# Side-chain substitutions in a minibinder against a DUF1249 domain-containing protein

Target sequence: MQSNYQFKLLNFNHLMQLYETNYCMIIRLLREKSMNKKPTSIKFSNHTLHYEPVSESKYTSIFKLYYKYWNDSSCNGEYHIKPHLIFTLYKDAKILDVQSLSQHQKFEDSINNKIKINLSIFKWLKSIISKPYIFQ

Starting binder sequence: MSPEALEALLSMAADWLQEKFGLSDDEAEEVLDTVRREVDPDDSMISAIVALPRALPRVLARRRRR

Modelled complex:
Amino acid sequence: MQSNYQFKLLNFNHLMQLYETNYCMIIRLLREKSMNKKPTSIKFSNHTLHYEPVSESKYTSIFKLYYKYWNDSSCNGEYHIKPHLIFTLYKDAKILDVQSLSQHQKFEDSINNKIKINLSIFKWLKSIISKPYIFQ
Amino acid sequence: MSPEALEALLSMAADWLQEKFGLSDDEAEEVLDTVRREVDPDDSMISAIVALPRALPRVLARRRRR
């Protein structure tokens, strides 16, 4: 019936709204640092978020955001980073997309999967930008 | 079935382009033509979504010159 096309069209609009909102929040979080090609730390009162540029071009920025923590309970002596995400910022379209680097098995619609992860990022960014922080 | 779904997606993309960036009908069509050329027939919806923001800067740059 026609419901499959309407469902996919609603998903397109939903995804674009998430992309646009996440762009606005990432710009608020990073300010002019999104144009800086150097790793930067964003210090909150009880934790530090790391910004790591991956690729920079005239129209596109690709970067990571993650926390580092030291796992000394297992004595392996290695940093663990989470989450394992890549962010793609499209400068002219003013949208932000995210994909998981650790995701490898998908059995559902690709658009629906993008909505799920970008919705999770929306919730995360909303939570962290509401708190005071400084760049280090 | 894929061709009909792709064109429905591109129609929504045209609306998005015109609402968000104020593109004329011709400018939106130029973006969509670029997207159509870059679409992978085997994964047309995702490749179109990815191609859409990449096709926009060239059209906007042309707009600024004239």

The target was a DUF1249 domain-containing protein, or possibly one domain of it, from a Gammaproteobacteria bacterium. The site combined a helical surface bearing Leu9, Phe12, Met16 and Glu20 with strand residues Tyr90 and Ile95, loop residues Tyr59, Asp92 and Ala93, and a patch around Ile111 and Lys114. The 66-residue binder met the helical surface with helix 1, while its helix 3 ran from the Ile111 patch across the strands to the loops.

All structures and changes in binding described here came from computation, not experiment. Each candidate was compared with its parent, the best design at that point, and its substitutions were carried forward only where stated.

## 1. p.Arg54Tyr and p.Leu56Gln

In helix 3 of the starting design, Arg54 grazed target Tyr90 and Leu56 lay against target Ala93. Replacing them with tyrosine and glutamine greatly reduced predicted binding. The candidate could not be placed reliably on the target. Loss of a nonpolar contact at position 56 may have contributed, but neither substitution was examined alone.

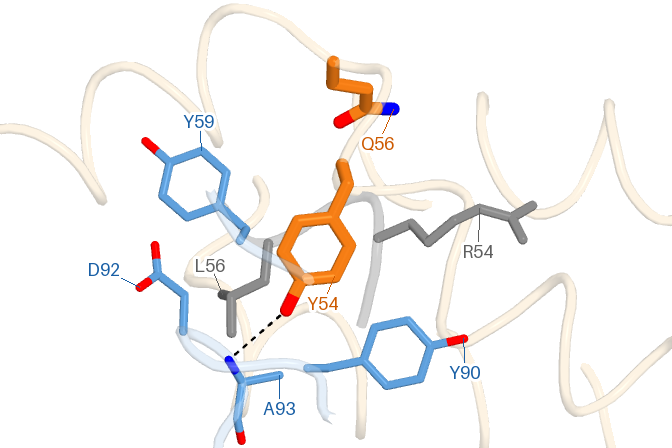
Substitutions p.Arg54Tyr and p.Leu56Gln, with old side chains in gray, new ones in orange, and target Tyr59, Tyr90, Asp92 and Ala93 in blue. Each close-up shows one of several predicted models, with close polar atoms joined by dashes; some don't hold up in repeat predictions, and the text doesn't count them.

## 2. p.Ala13Asp and p.Pro57Asn

Binder Ala13, which lightly touched target Phe12, became aspartate, and Pro57, which rested on target Tyr59 and Asp92, became asparagine. The pair was computed to be highly unfavorable. No dependable binding arrangement emerged. A charge beside an aromatic ring and a larger polar residue against the loops were both plausible liabilities.

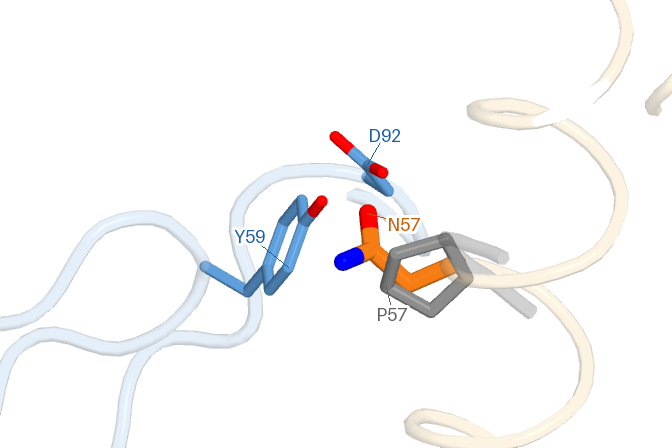
Substitution p.Pro57Asn, overlaid on the parent's pose, beside target Tyr59 and Asp92.

## 3. p.Glu19Arg

Glu19, in binder helix 1, had no persistent target contact. With arginine in its place, predicted binding improved, and this candidate became the parent. Arg19 just reached target Asn13, and binder Ile49 gained contact with target Tyr19. The longer, hydrogen-bond-donating side chain may have suited Asn13, and a positive charge may also have been preferable on the helix facing target Glu20.

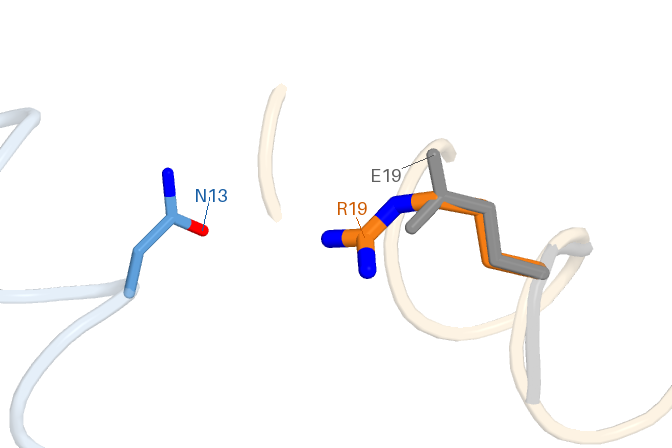
Substitution p.Glu19Arg beside target Asn13.

## 4. p.Ala5Glu

Near the start of helix 1, Ala5 made marginal contact with target Tyr5 in the parent. Changing it to glutamate left predicted binding essentially unchanged. Glu5 lay more fully against Tyr5, suggesting that extra contact at this edge was worth little.

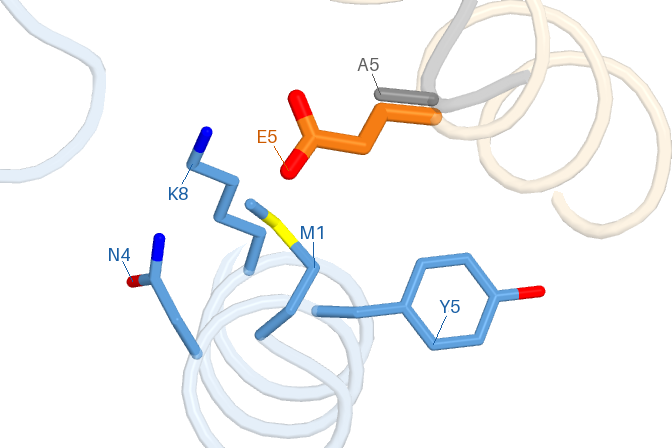
Substitution p.Ala5Glu with target Met1, Asn4, Tyr5 and Lys8.

## 5. p.Leu60Ile

Leu60, late in helix 3, sat against target Asp92. The modelled interaction grew weaker when its isomer isoleucine replaced it. Ile60 only brushed Asp92, probably because a side chain that branches closer to the backbone places less bulk at its far end.

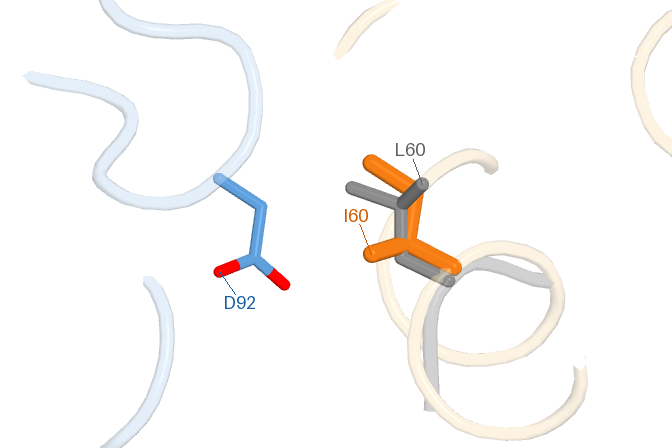
Substitution p.Leu60Ile beside target Asp92.

## 6. p.Lys20Asp and p.Ile46Lys

Binder Lys20, which had formed a salt bridge with target Glu20, became aspartate. Ile46, nestled among target Ser110, Ile111 and Lys114, became lysine. Predicted binding fell sharply, and no trustworthy complex was obtained. Each substitution would have brought like charges together, Asp20 near target Glu20 and Lys46 near target Lys114, so either could have been responsible.

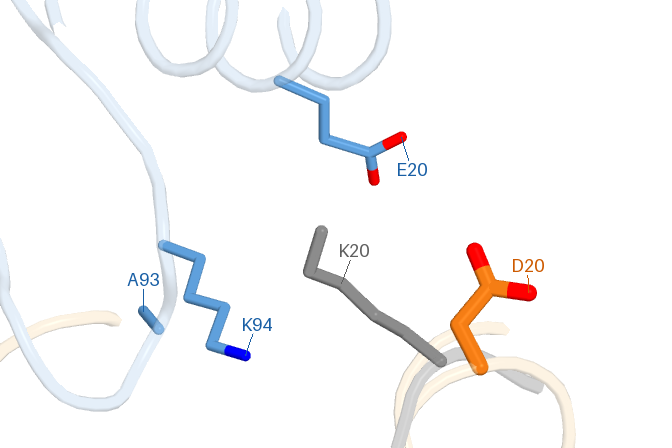
Substitution p.Lys20Asp, overlaid on the parent's pose, with target Glu20, Ala93 and Lys94.

## 7. p.Phe21Pro

Proline replaced Phe21, a helix 1 residue in contact with target Ala93. The change was computed to be roughly neutral. Pro21 made no lasting target contact, and other contacts were redistributed, with binder Lys20, for example, packing against target Ala93 instead of Glu20. Proline usually disrupts helices, but a position late in the helix may have made it tolerable.

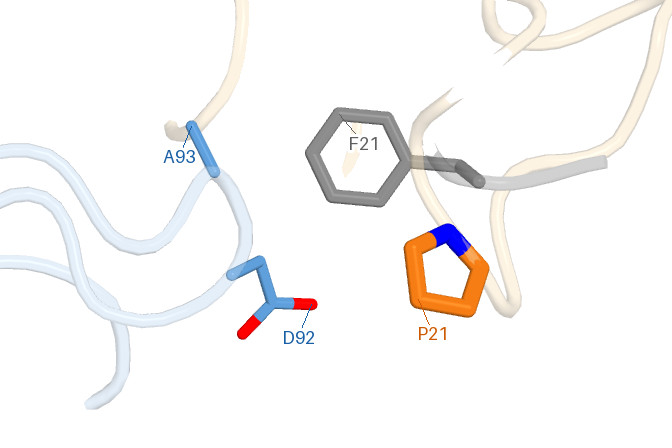
Substitution p.Phe21Pro with target Asp92 and Ala93.

## 8. p.Leu52Glu and p.Leu60Met

Two helix 3 leucines were exchanged: Leu52, which touched target Phe12, for glutamate, and Leu60, which touched target Asp92, for methionine. The modelled interaction became much weaker. The binder shifted, neither new residue held a target contact, and binder Met45, Ile46 and Ile49 each lost packing. The cost of burying a carboxylate beside Phe12 was a likely cause, although Met60 could have contributed.

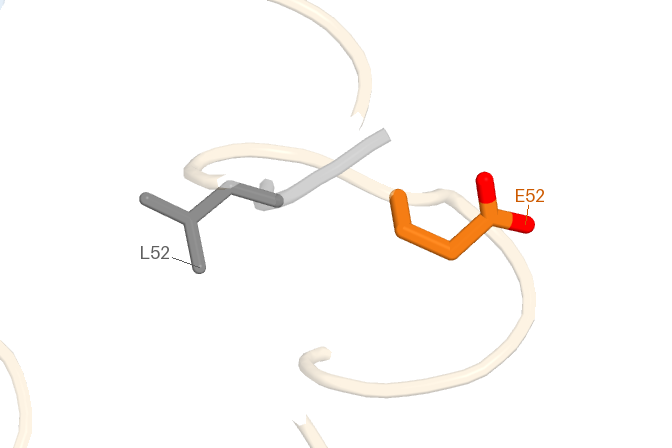
Substitution p.Leu52Glu, with the parent overlaid on the candidate's pose and no target residue near enough to draw.

## 9. p.Ile46Trp

Ile46, early in helix 3, contacted target Ser110, Ile111 and Lys114. Tryptophan here reduced predicted binding. Trp46 touched Asp109 and Lys114 but not Ser110 or Ile111, while binder Met12 and Leu52 lost contact with target Asn13 and Phe12, respectively. The indole was probably too large for the space that isoleucine had occupied.

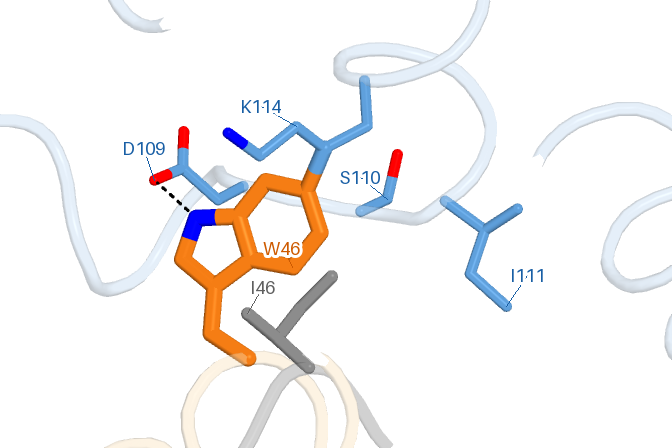
Substitution p.Ile46Trp among target Asp109, Ser110, Ile111 and Lys114.

## 10. p.Met12Ser and p.Ala13Val

In the parent's helix 1, Met12 spanned target Leu9, Phe12 and Asn13, and Ala13 adjoined Phe12. Their replacement by serine and valine was computed to be unfavorable. Both new residues touched only Phe12, and binder Leu52 lost contact with that ring. Serine may have been too short to cover this surface, though crowding by valine could not be excluded.

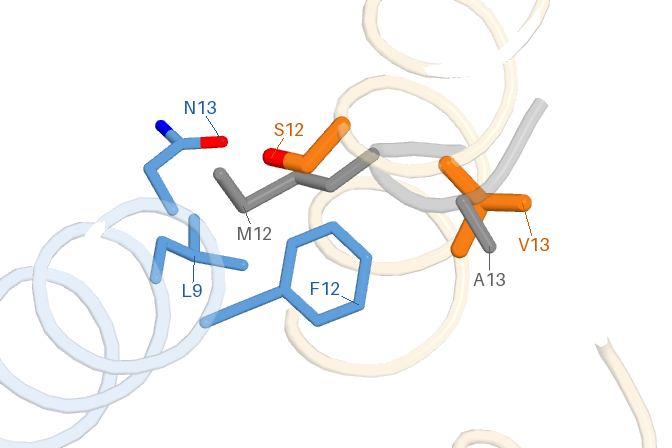
Substitutions p.Met12Ser and p.Ala13Val with target Leu9, Phe12 and Asn13.

## 11. p.Met12Gln

Binder Met12, lying across target Leu9, Phe12 and Asn13, was next changed alone to glutamine. The modelled interaction strengthened, and Gln12 joined Arg19 in the new parent. Gln12 kept the packing against Leu9 and Phe12, and binder Trp16 gained contact with Phe12. Glutamine has about the reach of methionine, and its amide tip may have better suited the polar surroundings of Asn13.

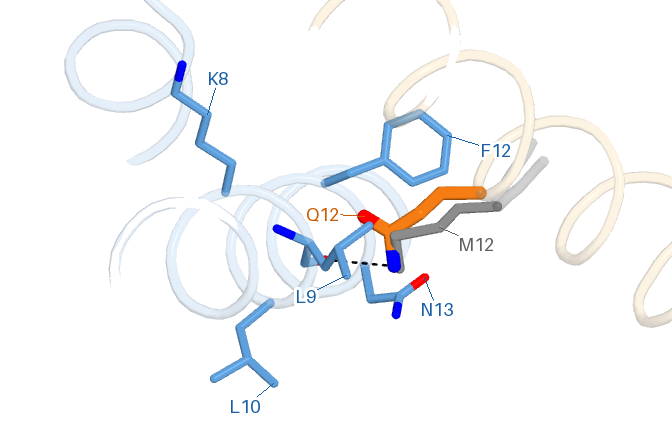
Substitution p.Met12Gln with target Lys8, Leu9, Leu10, Phe12 and Asn13.

## 12. p.Arg19Thr

In this parent, binder Arg19 formed a hydrogen bond with target Asn13. Predicted binding was reduced when threonine took its place. Thr19 had no stable partner on the target, although binder Ile49 gained contact with target Phe12. Threonine can also donate a hydrogen bond, but it presumably lacked the length to do so here.

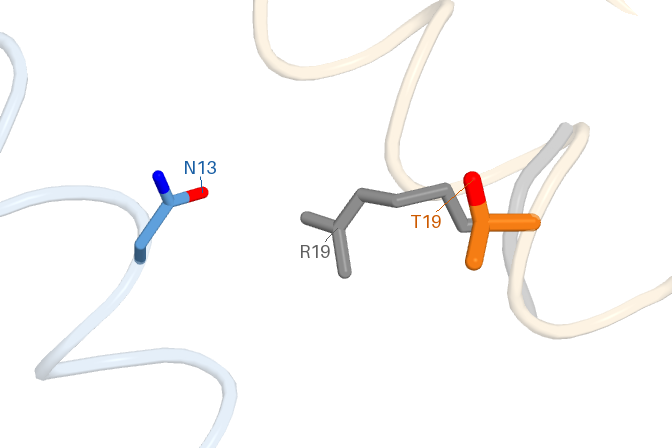
Substitution p.Arg19Thr beside target Asn13.

## 13. p.Pro57Tyr

Tyrosine was introduced at binder Pro57, which abutted target Tyr59 and Asp92. The substitution was computed to be strongly unfavorable. Tyr57 found no steady contact and the binder moved, losing the interactions of its Trp16 and Lys20 with target Glu20 while forming others elsewhere. A large ring probably could not fit where helix 3 approached the loops.

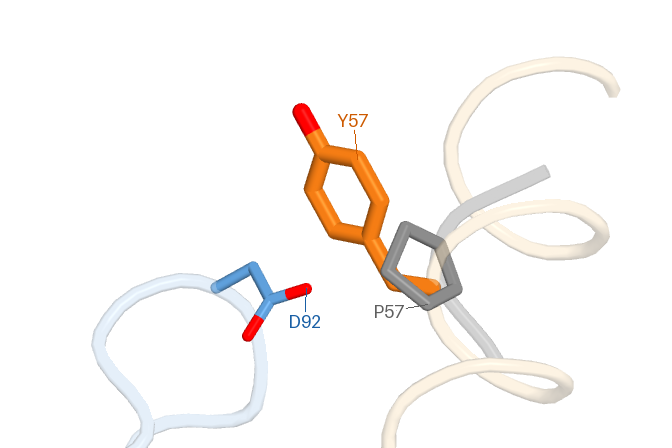
Substitution p.Pro57Tyr near target Asp92, with the parent overlaid on the candidate's pose.

## 14. p.Glu4Phe

Glu4, early in helix 1, made no sustained contact with the target. Phenylalanine at this position weakened the modelled interaction. Phe4 likewise stayed off the target, and binder Ile49 gained contact with target Phe12. The contacts did not explain the result.

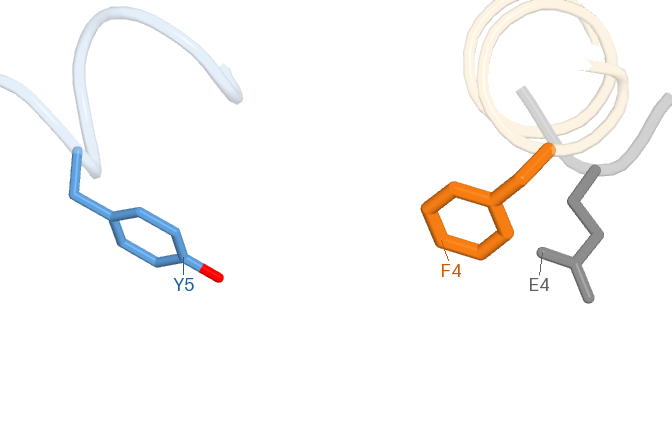
Substitution p.Glu4Phe with target Tyr5.

## 15. p.Pro53Phe and p.Ala61Tyr

In helix 3, Pro53, which lay on target Tyr90 and Ile95, became phenylalanine, and Ala61, which had no regular contact, became tyrosine. Predicted binding improved, and both substitutions passed into the parent.

Phe53 retained Tyr90 and Ile95 and also reached target Met16, Tyr19 and Ala93, whereas Tyr61 remained unengaged. Binder Ile49 traded target Leu15 for Phe12 and Met16, and binder Ala13 and Leu52 left Phe12. Filling a hydrophobic hollow between the target's helix and strands was the likeliest explanation, but Phe53 was never assessed without Tyr61.

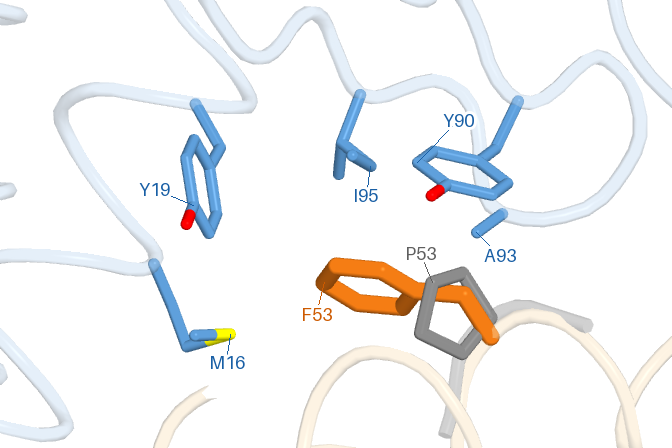
Substitution p.Pro53Phe among target Met16, Tyr19, Tyr90, Ala93 and Ile95.

## 16. p.Pro57Ser

Binder Pro57, still against target Tyr59 and Asp92, was changed to serine. The modelled interaction was about as strong as before. Ser57 kept only Tyr59, and nearby binder residues 58, 60 and 61 gained contacts while Ile49 and Phe53 lost some. Taken with the asparagine and tyrosine candidates, which had different parents, this suggested that small size mattered more than the proline ring.

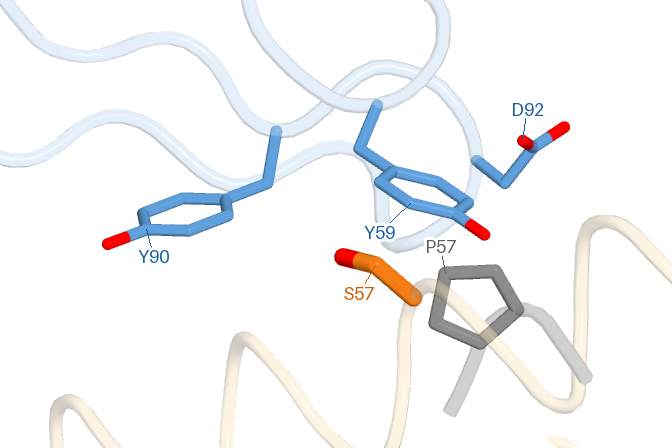
Substitution p.Pro57Ser with target Tyr59, Tyr90 and Asp92.

## 17. p.Phe21Val

Valine replaced binder Phe21, which leaned on target Ala93. Predicted binding showed no clear change. Val21 did not engage the target, but binder Trp16 picked up Ala93 and Leu56 reached target Asp92. As with proline, neighboring residues appeared able to compensate for the missing ring.

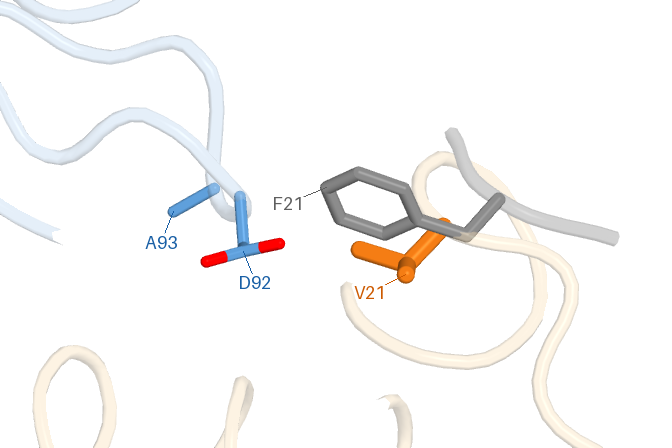
Substitution p.Phe21Val with target Asp92 and Ala93.

## 18. p.Trp16Met

Trp16 of helix 1 covered target Phe12 and Met16 and formed a hydrogen bond with target Glu20. Exchanging it for methionine was computed to be unfavorable. The new side chain kept both nonpolar contacts, but the hydrogen bond vanished, the binder shifted, and its Lys20 parted from Glu20. The indole probably helped to position helix 1 by combining a broad face with an NH donor.

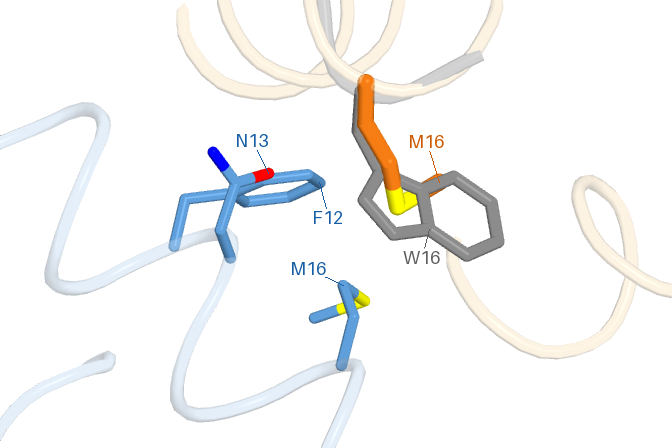
Substitution p.Trp16Met with target Phe12, Asn13 and Met16, the parent being overlaid on the candidate's pose.

## The final design and what the predictions favored

The best design was candidate 15, which carried p.Met12Gln, p.Glu19Arg, p.Pro53Phe and p.Ala61Tyr. Its predicted binding was greatly improved over the starting design, and its interface was modelled with confidence.

Final binder sequence: MSPEALEALLSQAADWLQRKFGLSDDEAEEVLDTVRREVDPDDSMISAIVALFRALPRVLYRRRRR

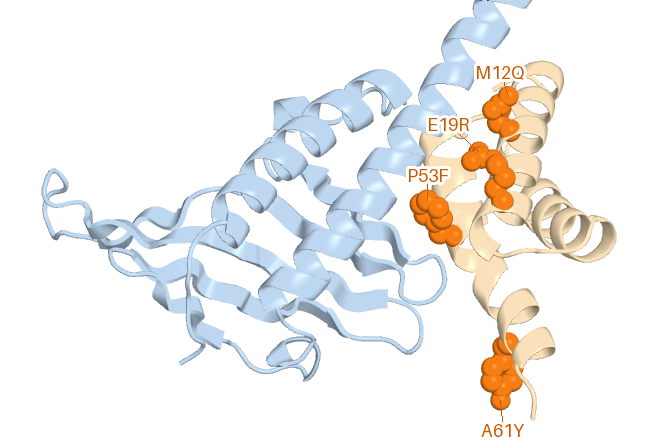
The final complex, with the target in pale blue, the binder in pale orange, and side chains that differ from the start as orange spheres.

On helix 1, the predictions favored long side chains able to form polar interactions. In the final model, Gln12 and Arg19 both hydrogen-bonded to target Asn13, Trp16 linked target Phe12 and Met16 with Glu20, and Lys20 lay against that glutamate.

On helix 3, they favored nonpolar residues matched to the available space: isoleucine at 46 beside target Ile111, phenylalanine at 53 between the helix and strands (seen only alongside Tyr61), and leucine at 60 against target Asp92. Ile49 and Leu56 completed this face. Position 57, facing target Tyr59, appeared to need a small residue, either proline or serine. Binder positions 5 and 21 tolerated the substitutions tried.

The predictions argued against large rings at 46 or 57, removal of the hydrogen bonds at 16 or 19, and, for unclear reasons, phenylalanine at 4. Less directly, because the evidence came from paired substitutions, they also argued against acidic residues near target Phe12 and against like charges facing target Glu20 or Lys114.